Interviewer: What is the target, and where does the binder sit on it?

Designer: It is a HicA family toxin, from a toxin-antitoxin pair known as an addiction module. The binder, a nanobody, is modelled against a site formed mostly by strands and neighbouring helical residues.

Interviewer: The target sequence is: MSGRLPTLKARDLISVFKKLGFNEVRHRGAHICFKHPDGRFTLVPYHSSEDIGRGLLRQILREINIPPDELLKLL

The starting nanobody is: QLQLVESGGGLVQAGGSMRLSCAASRNIDDYIMGWHRQAPGKQRELVAKIWEGIEAYADSVKGRFTISRDNTKNTVYLQMNSLKVEDTAVYYCAASSLLGSPDYWGQGTQVTVSS

Structure prediction before any mutation:
């Protein structure tokens, strides 16, 4: 029953990041870097229309210290 | 396998400066490179990381520490200024091929700041 994170499109995750105050600061290859004014940054893989898998999503959220519940509220 | 070897640690007085180096055994262009530290009895913590010139720092070191990299030498640096006793730790170089926990770690170099 654990692991209730959805899969997401990159665009949906990016929308959440913008709501949280992250801004795009660099795009290299298939990765877009988002940075918050408090100094946190993370990378979002931006490939095709494929979903970001649950495991990678969990790692991204841990990297920037965002609880899964907070993500879900902003979808 | 990517190998990382830290150097430049040692003893320094509070208020002093020290520069750590991390030599990589192969190209590091596509890695997120970082420095972590572990003080006795504490968890290992991120100090600084860098990707494509984008830098992030722990709050405790902002304005005092600077991470940089020279991809032509496969080397990452940590310039540490205005050192404090609480900066005393083993410093580890780390590399992540993608997001998440680092995939590769160095052996660490001791930094000791005396008052």
């Amino acid at each position: 029953m654990s692991g209730r994170l959805p899969t997401l499109k990159a665009r949906d995750l990016i929308s959440v990041f913008k709501k949280l105050g992250f801004n795009e600061v660099r795009h290299r290859g298939a990765h877009i870097c988002f940075k918050h004014p408090d100094g946190r940054f993370t990378l979002v893989p931006y490939h095709s229309s494929e979903d970001i898998g649950r495991g990678l999503l969990r790692q991204i959220l841990r990297e920037i210290n965002i609880p899964p519940d907070e993500l879900l509220k902003l979808l | 396998q990517l190998q990382l070897v830290e150097s430049g640690g040692g003893l320094v007085q509070a208020g002093g400066s020290m520069r750590l180096s991390c030599a990589a055994s192969r190209n590091i262009d596509d890695y997120i490179m970082g420095w972590h530290r572990q003080a006795p009895g504490k968890q290992r913590e991120l100090v600084a990381k860098i990707w494509e010139g984008i830098e992030a720092y722990a709050d405790s070191v902002k304005g005092r520490f600077t991470i940089s990299r020279d991809n032509t030498k496969n080397t990452v640096y940590l310039q540490m200024n205005s050192l404090k006793v609480e900066d005393t730790a083993v410093y580890y170089c780390a590399a992540s091929s993608l997001l998440g926990s680092p995939d590769y770690w160095g052996q660490g170099t001791q930094v000791t700041v005396s008052s």

How should I read the results?

Designer: Every structure and binding effect here is computed, not measured. Numbering runs sequentially along each chain rather than following an antibody scheme.

Interviewer: The first round is I50P, in CDR2, where Ile50 only grazes the target's Phe41. Where does the variant land relative to the starting design?

Designer: Far below it in the predictions, with no reliable bound pose. So little contact is at stake that the cause is probably structural: proline restricts the backbone and may displace its neighbours.

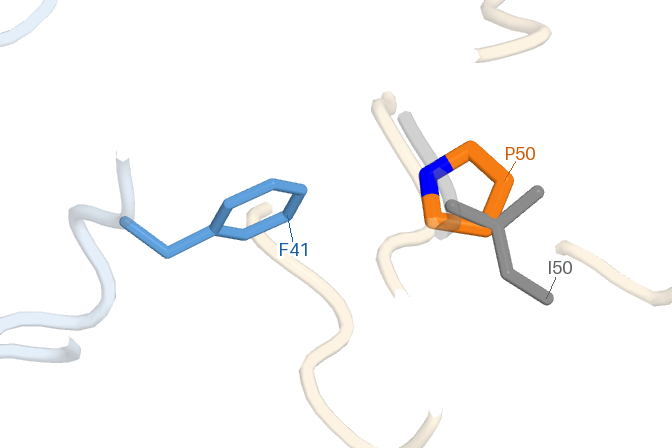
I50P beside target Phe41, laid onto the earlier pose, with the old side chain gray, the new one orange and target residues blue. Here and below, any dashes link polar atoms that lie close in one sampled model; the text follows the consensus of the predictions, so the two can differ.

Interviewer: L98A shortens a CDR3 leucine that rests on the target's His31. Does the variant bind more or less avidly?

Designer: About equally, as predicted. Alanine makes no steady target contact, which suggests the leucine's packing adds little at this stage. Leu98 stays.

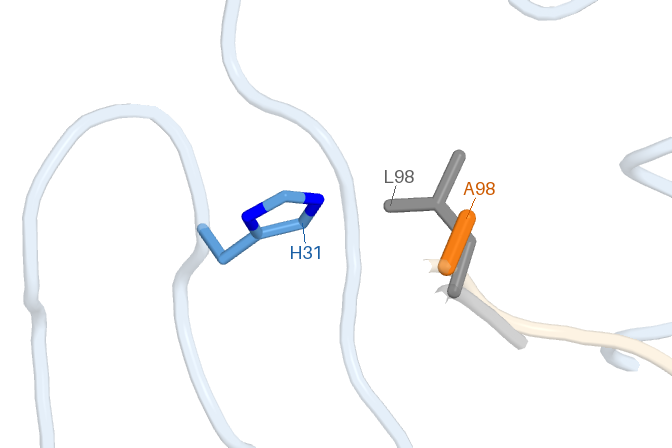
L98A with target His31.

Interviewer: Trp51 in CDR2 lies against the target's Arg26, Arg28, His31, Cys33, Phe41 and Leu43. Does W51D make this a better binder?

Designer: No, it is predicted to be far worse, and it has no dependable placement. Aspartate might seem suited to the arginines, but a small charged group probably cannot replace a broad ring covering a partly hydrophobic surface.

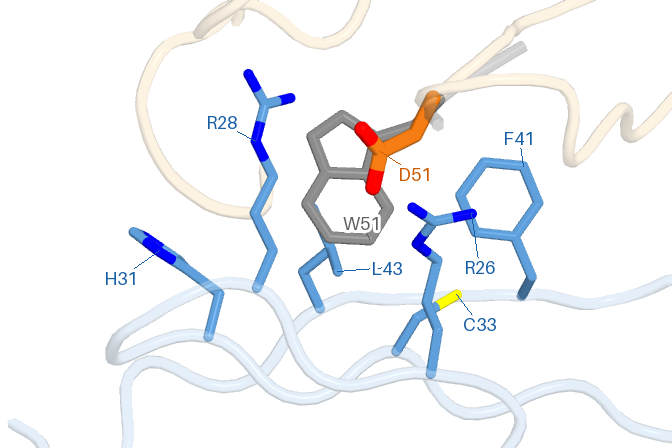
W51D among target Arg26, Arg28, His31, Cys33, Phe41 and Leu43.

Interviewer: Lys49 in CDR2 leans on the target's Phe41, hydrogen bonds to its backbone and forms a salt bridge with target Glu63. How does K49H change binding?

Designer: It erodes predicted binding, and the pose becomes uncertain. Histidine is shorter and mostly neutral, so it likely cannot serve both the backbone and the acid.

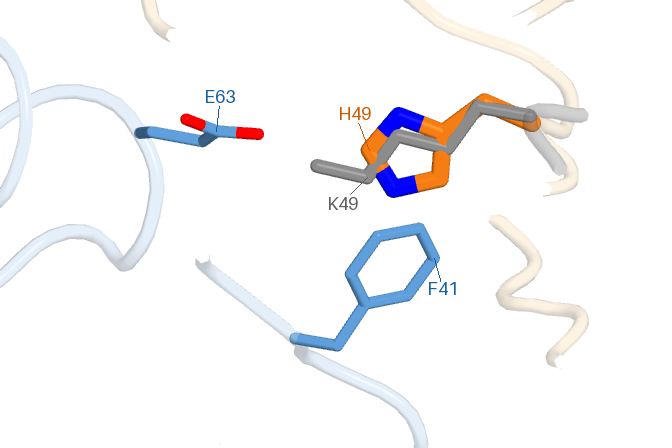
K49H with target Phe41 and Glu63.

Interviewer: Glu55 in CDR2 has a backbone hydrogen bond to the target's Lys35. Is E55S better, worse or the same?

Designer: About the same, by prediction. Serine keeps that bond, as one might expect of a main-chain contact. The swap is not carried forward.

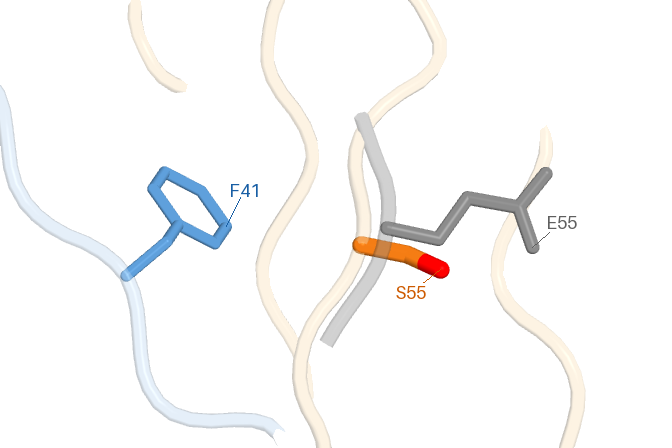
E55S near target Phe41.

Interviewer: K49Q replaces the binder lysine that links the target's Phe41 and Glu63. Say whether it raises binding.

Designer: It doesn't; computed binding falls sharply, and no convincing pose emerges. Glutamine can donate hydrogen bonds but has no charge, so polarity alone seems insufficient.

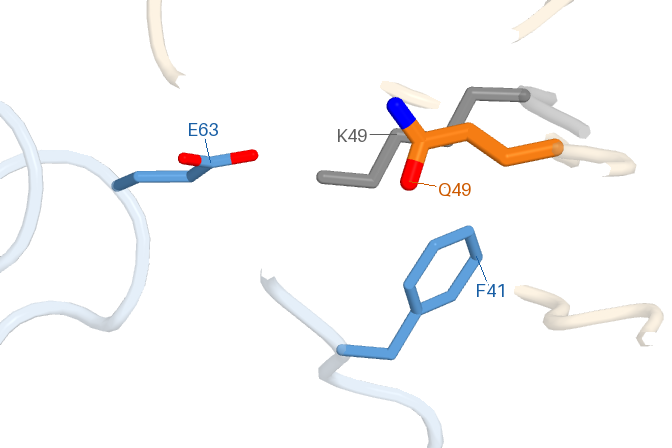
K49Q with target Phe41 and Glu63.

Interviewer: K49Y puts a ring in place of that same lysine, by the target's Phe41 and Glu63. Where does it land against the best design so far?

Designer: Far below in the predictions, without a trustworthy pose. Tyrosine is bulky and uncharged. Taken with histidine and glutamine, it suggests a need for a slender side chain with a positive tip.

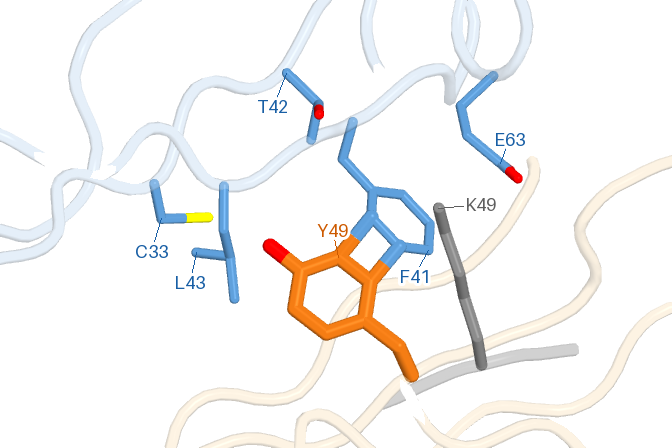
K49Y among target Cys33, Phe41, Thr42, Leu43 and Glu63.

Interviewer: Ile54 in CDR2 nestles against the target's Val25, Cys33 and Phe41. Does the I54Y variant bind more or less avidly?

Designer: Less avidly, according to the prediction, and its placement is unsure. This hydrophobic patch may fit a compact branched chain better than a long ring with a hydroxyl. The starting design still stands.

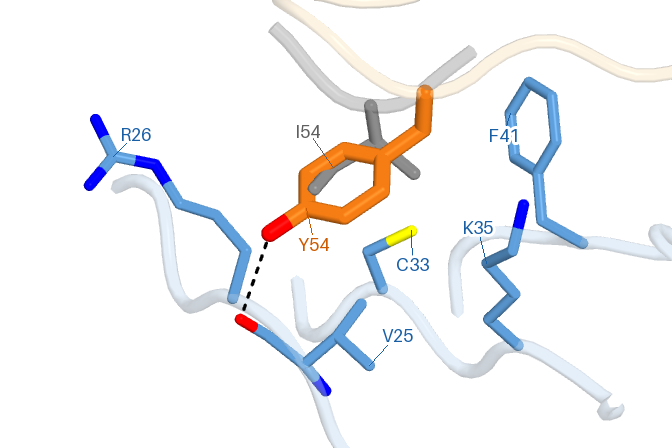
I54Y among target Val25, Arg26, Cys33, Lys35 and Phe41.

Interviewer: Leu99 in CDR3 just brushes the target's Leu56. Does L99S make a better binder?

Designer: Yes, it is predicted to, and this becomes the best design so far. Serine only skims the target's Leu56 and Gln59, so contacts don't explain the gain. A polar residue may simply suit a position where leucine finds little to pack against.

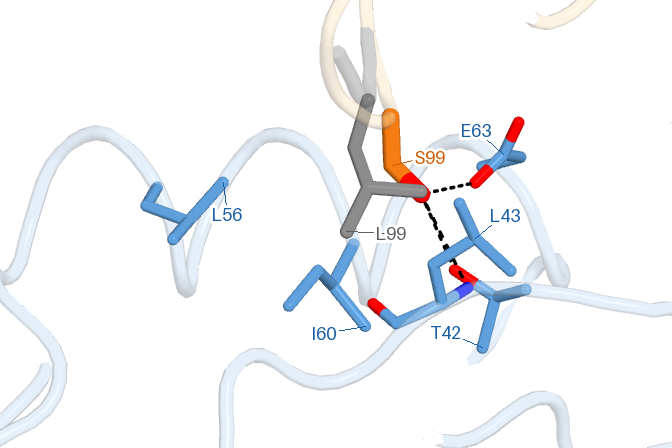
L99S with target Thr42, Leu43, Leu56, Ile60 and Glu63.

Interviewer: Glu52 in CDR2 lies along the target's Arg26 and Arg28, with a backbone hydrogen bond to the former and a salt bridge to the latter. What does E52R do to binding?

Designer: It severely erodes modelled binding, leaving no credible pose. The likely cause is repulsion, since a positive charge replaces a negative one beside those arginines.

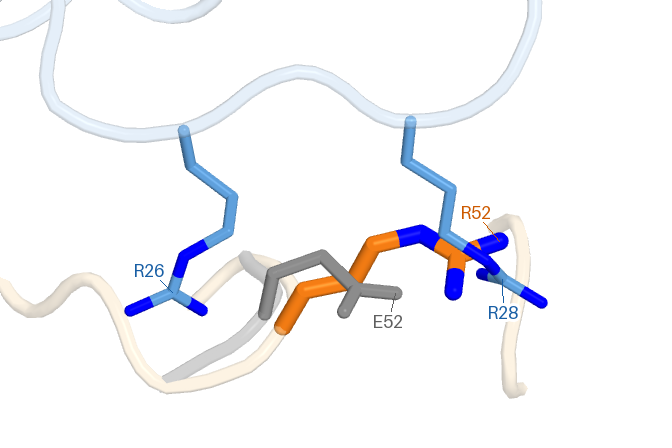
E52R laid onto the earlier pose, with target Arg26 and Arg28.

Interviewer: Asp30 in CDR1 also forms a salt bridge with the target's Arg28. Is D30T better, worse or the same?

Designer: Much the same in the predictions. Threonine hardly reaches Arg28, so this bridge looks dispensable, perhaps because the binder's Glu52 already pairs with that arginine. Asp30 is retained.

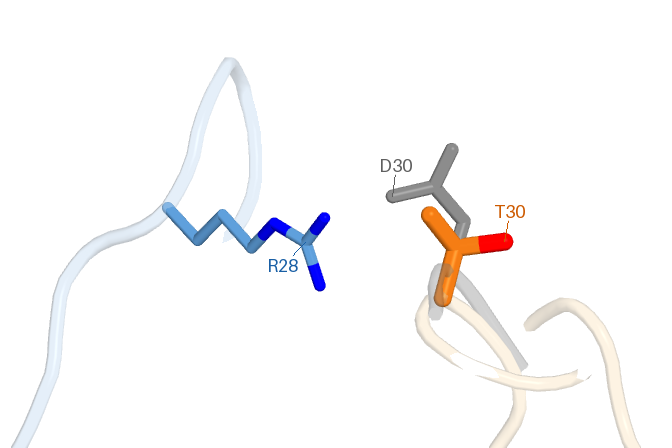
D30T with target Arg28.

Interviewer: In the best design so far, Trp51 covers the target's Arg26, Arg28, Cys33, Phe41 and Leu43. Does W51M raise binding?

Designer: No, it greatly lowers predicted binding, and the binder cannot be placed reliably. Methionine is hydrophobic yet fails as aspartate does, which suggests that the size and flat shape of tryptophan matter.

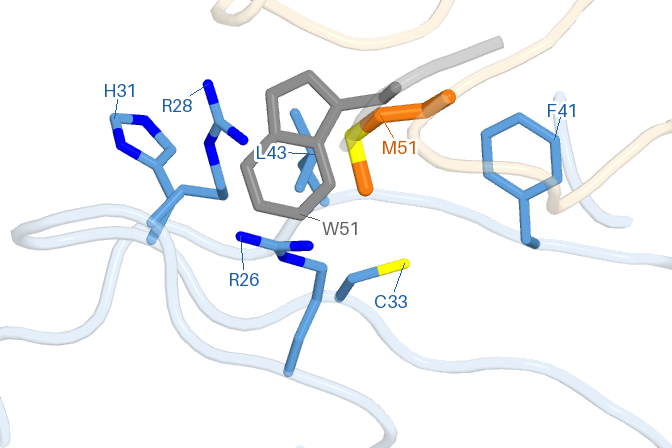
W51M among target Arg26, Arg28, His31, Cys33, Phe41 and Leu43.

Interviewer: Ile32 in CDR1 touches the target's Leu43. Where does I32L land relative to the best design so far?

Designer: On par, as computed. Leucine keeps the Leu43 contact, so either shape seems to serve. The backbone bond from binder Glu55 to target Lys35 disappears at no evident cost. Ile32 stays.

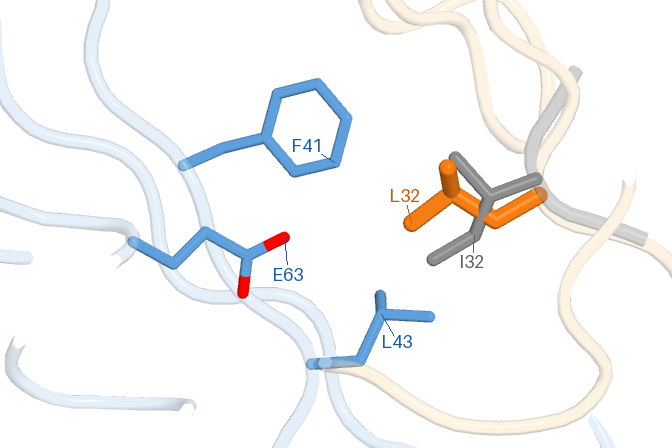
I32L with target Phe41, Leu43 and Glu63.

Interviewer: S99K lengthens the binder serine that skims the target's Leu56 and Gln59. Is binding more or less avid?

Designer: More avid, by prediction, and the swap is kept. Lysine now lies against the target's His31, which may reflect its longer reach. Meanwhile the binder loses Asp29's backbone bond and Asp30's salt bridge to target Arg28, along with Glu55's backbone bond to target Lys35. The interface appears to shift, so the new contact may be only part of the reason.

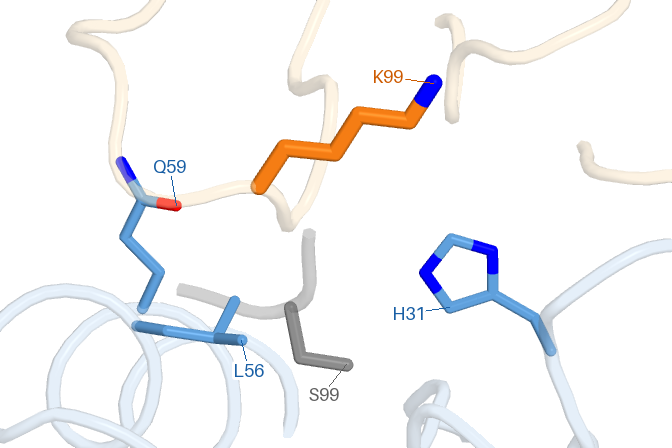
S99K with target His31, Leu56 and Gln59, the old binder laid onto the new pose.

Interviewer: Ser101 in CDR3 makes a backbone hydrogen bond to the target's Gln59. Does S101A make a better binder?

Designer: No, it is predicted to be about as good. Alanine keeps the bond, so the hydroxyl seems unnecessary. The bridge from binder Asp30 to target Arg28 returns without a clear benefit, and Ser101 remains.

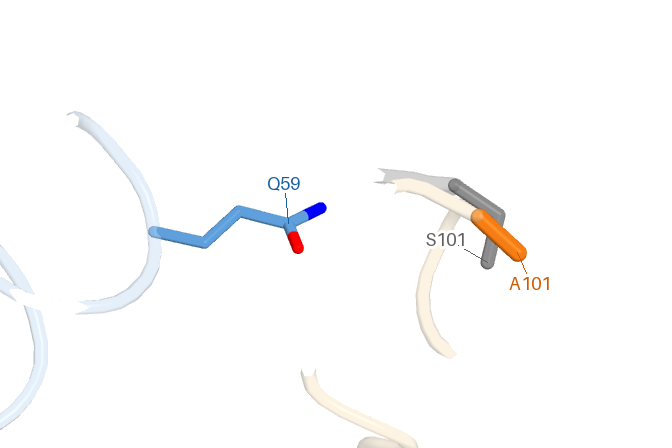
S101A with target Gln59.

Interviewer: Ala56 in CDR2 sits against the target's Phe41. How does A56D change binding?

Designer: It boosts predicted binding and joins the best design so far. Aspartate contacts the target's Gly39 as well as Phe41, and binder Ile54 gains packing against target Lys35. A closer fit may be responsible. The target's Lys35 and Arg40 could also favor an acid nearby, though no salt bridge appears.

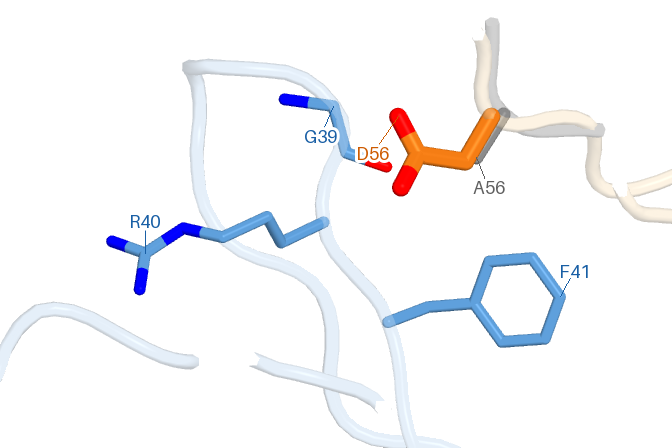
A56D with target Gly39, Arg40 and Phe41.

Interviewer: Ser96 in CDR3 has only glancing contact with the target's Arg62 and Glu63. Is S96W better, worse or the same?

Designer: Far worse in the predictions. Tryptophan presses against the target's Gln59 and Glu63, but Glu63 loses its salt bridge with binder Lys49 and its contact with binder Ile32. The binder's Leu98 also trades its backbone bond to target His31 for packing. The added bulk seems to disrupt more valuable contacts than it creates.

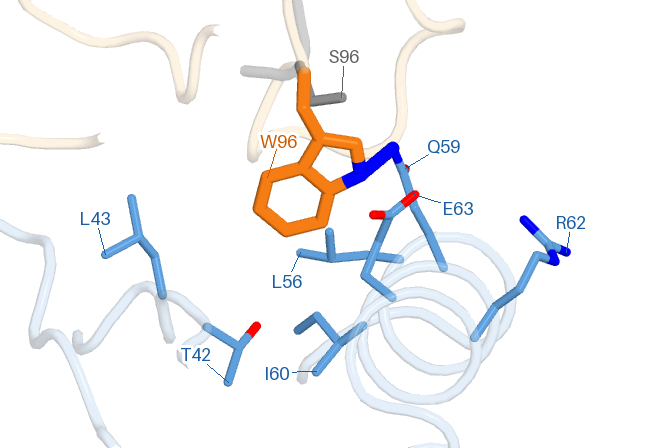
S96W among target residues including Gln59, Arg62 and Glu63.

Interviewer: The binder's Glu55 now only grazes the target's Lys35, Gly39 and Phe41. Say whether E55T raises binding.

Designer: It doesn't; computed binding is essentially flat. Threonine makes the same faint contacts. As with serine earlier, the side chain seems to matter little, and Glu55 stays.

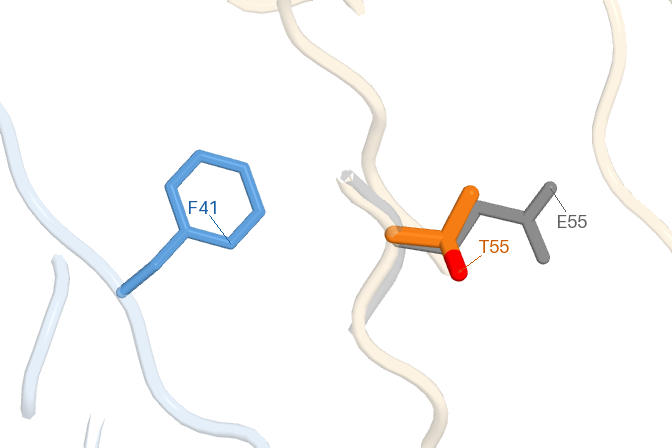
E55T near target Phe41.

Interviewer: K99I replaces the binder lysine resting on the target's His31. Where does it land against the best design so far?

Designer: Far below it, as modelled. Isoleucine scarcely meets the target's Leu56 and Gln59. Binder Leu98 loses its backbone bond to target His31 and its packing against Ile60, and binder Ser101 loses its bond to target Gln59. A branched hydrophobic residue here may change how CDR3 lies, which would also fit leucine trailing serine and lysine.

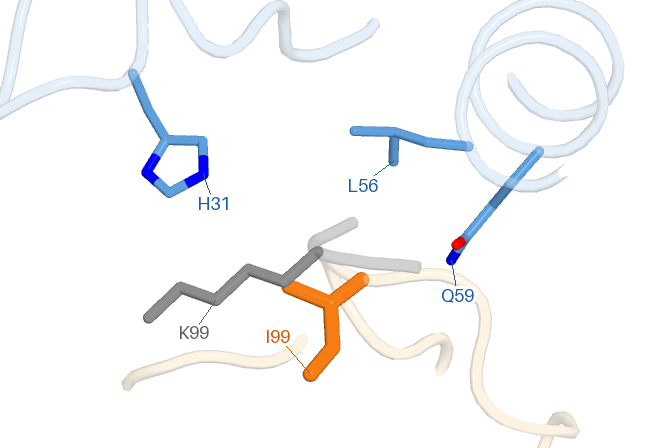
K99I with target His31, Leu56 and Gln59.

Interviewer: Which design is best overall?

Designer: The one carrying A56D and L99K, the latter reached by way of serine. It is predicted to bind far better than the start, with a confidently modelled interface.

Its sequence is: QLQLVESGGGLVQAGGSMRLSCAASRNIDDYIMGWHRQAPGKQRELVAKIWEGIEDYADSVKGRFTISRDNTKNTVYLQMNSLKVEDTAVYYCAASSLKGSPDYWGQGTQVTVSS

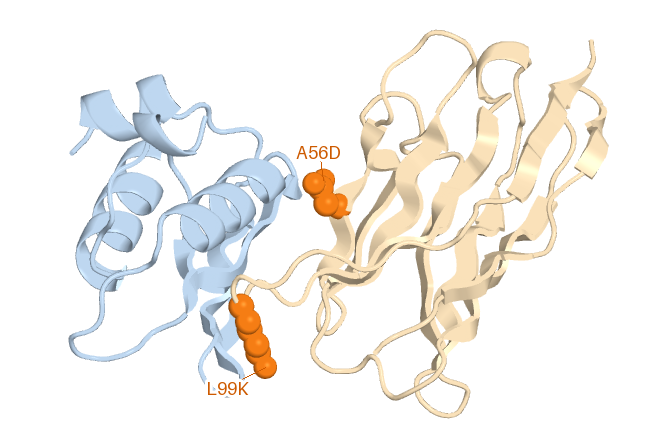
The final complex, with the target pale blue, the binder pale orange and the side chains changed by A56D and L99K as orange spheres.

Interviewer: So what does this target want from a binder?

Designer: The predictions favor a CDR2 core with Lys49 reaching the target's Phe41 backbone and Glu63, the broad ring of Trp51 across the target's strands, acidic Glu52 beside target Arg28, and compact, hydrophobic Ile54 against target Cys33 and Phe41. They also favor aspartate at binder position 56 and a polar residue at 99, with lysine the best of those tried. In that setting, CDR3 makes backbone bonds to the target's His31 and Gln59, and its Asp103 pairs with target Arg62, although no round tests that pair.

Binder positions 30, 32, 55 and 101 tolerate the modest swaps tried. So does 98 in the starting design, though its leucine is more engaged in the final one. The predictions argue against proline at 50, replacing Lys49 or Trp51, a positive charge at 52, large aromatics at 54 or 96, and branched hydrophobic side chains at 99.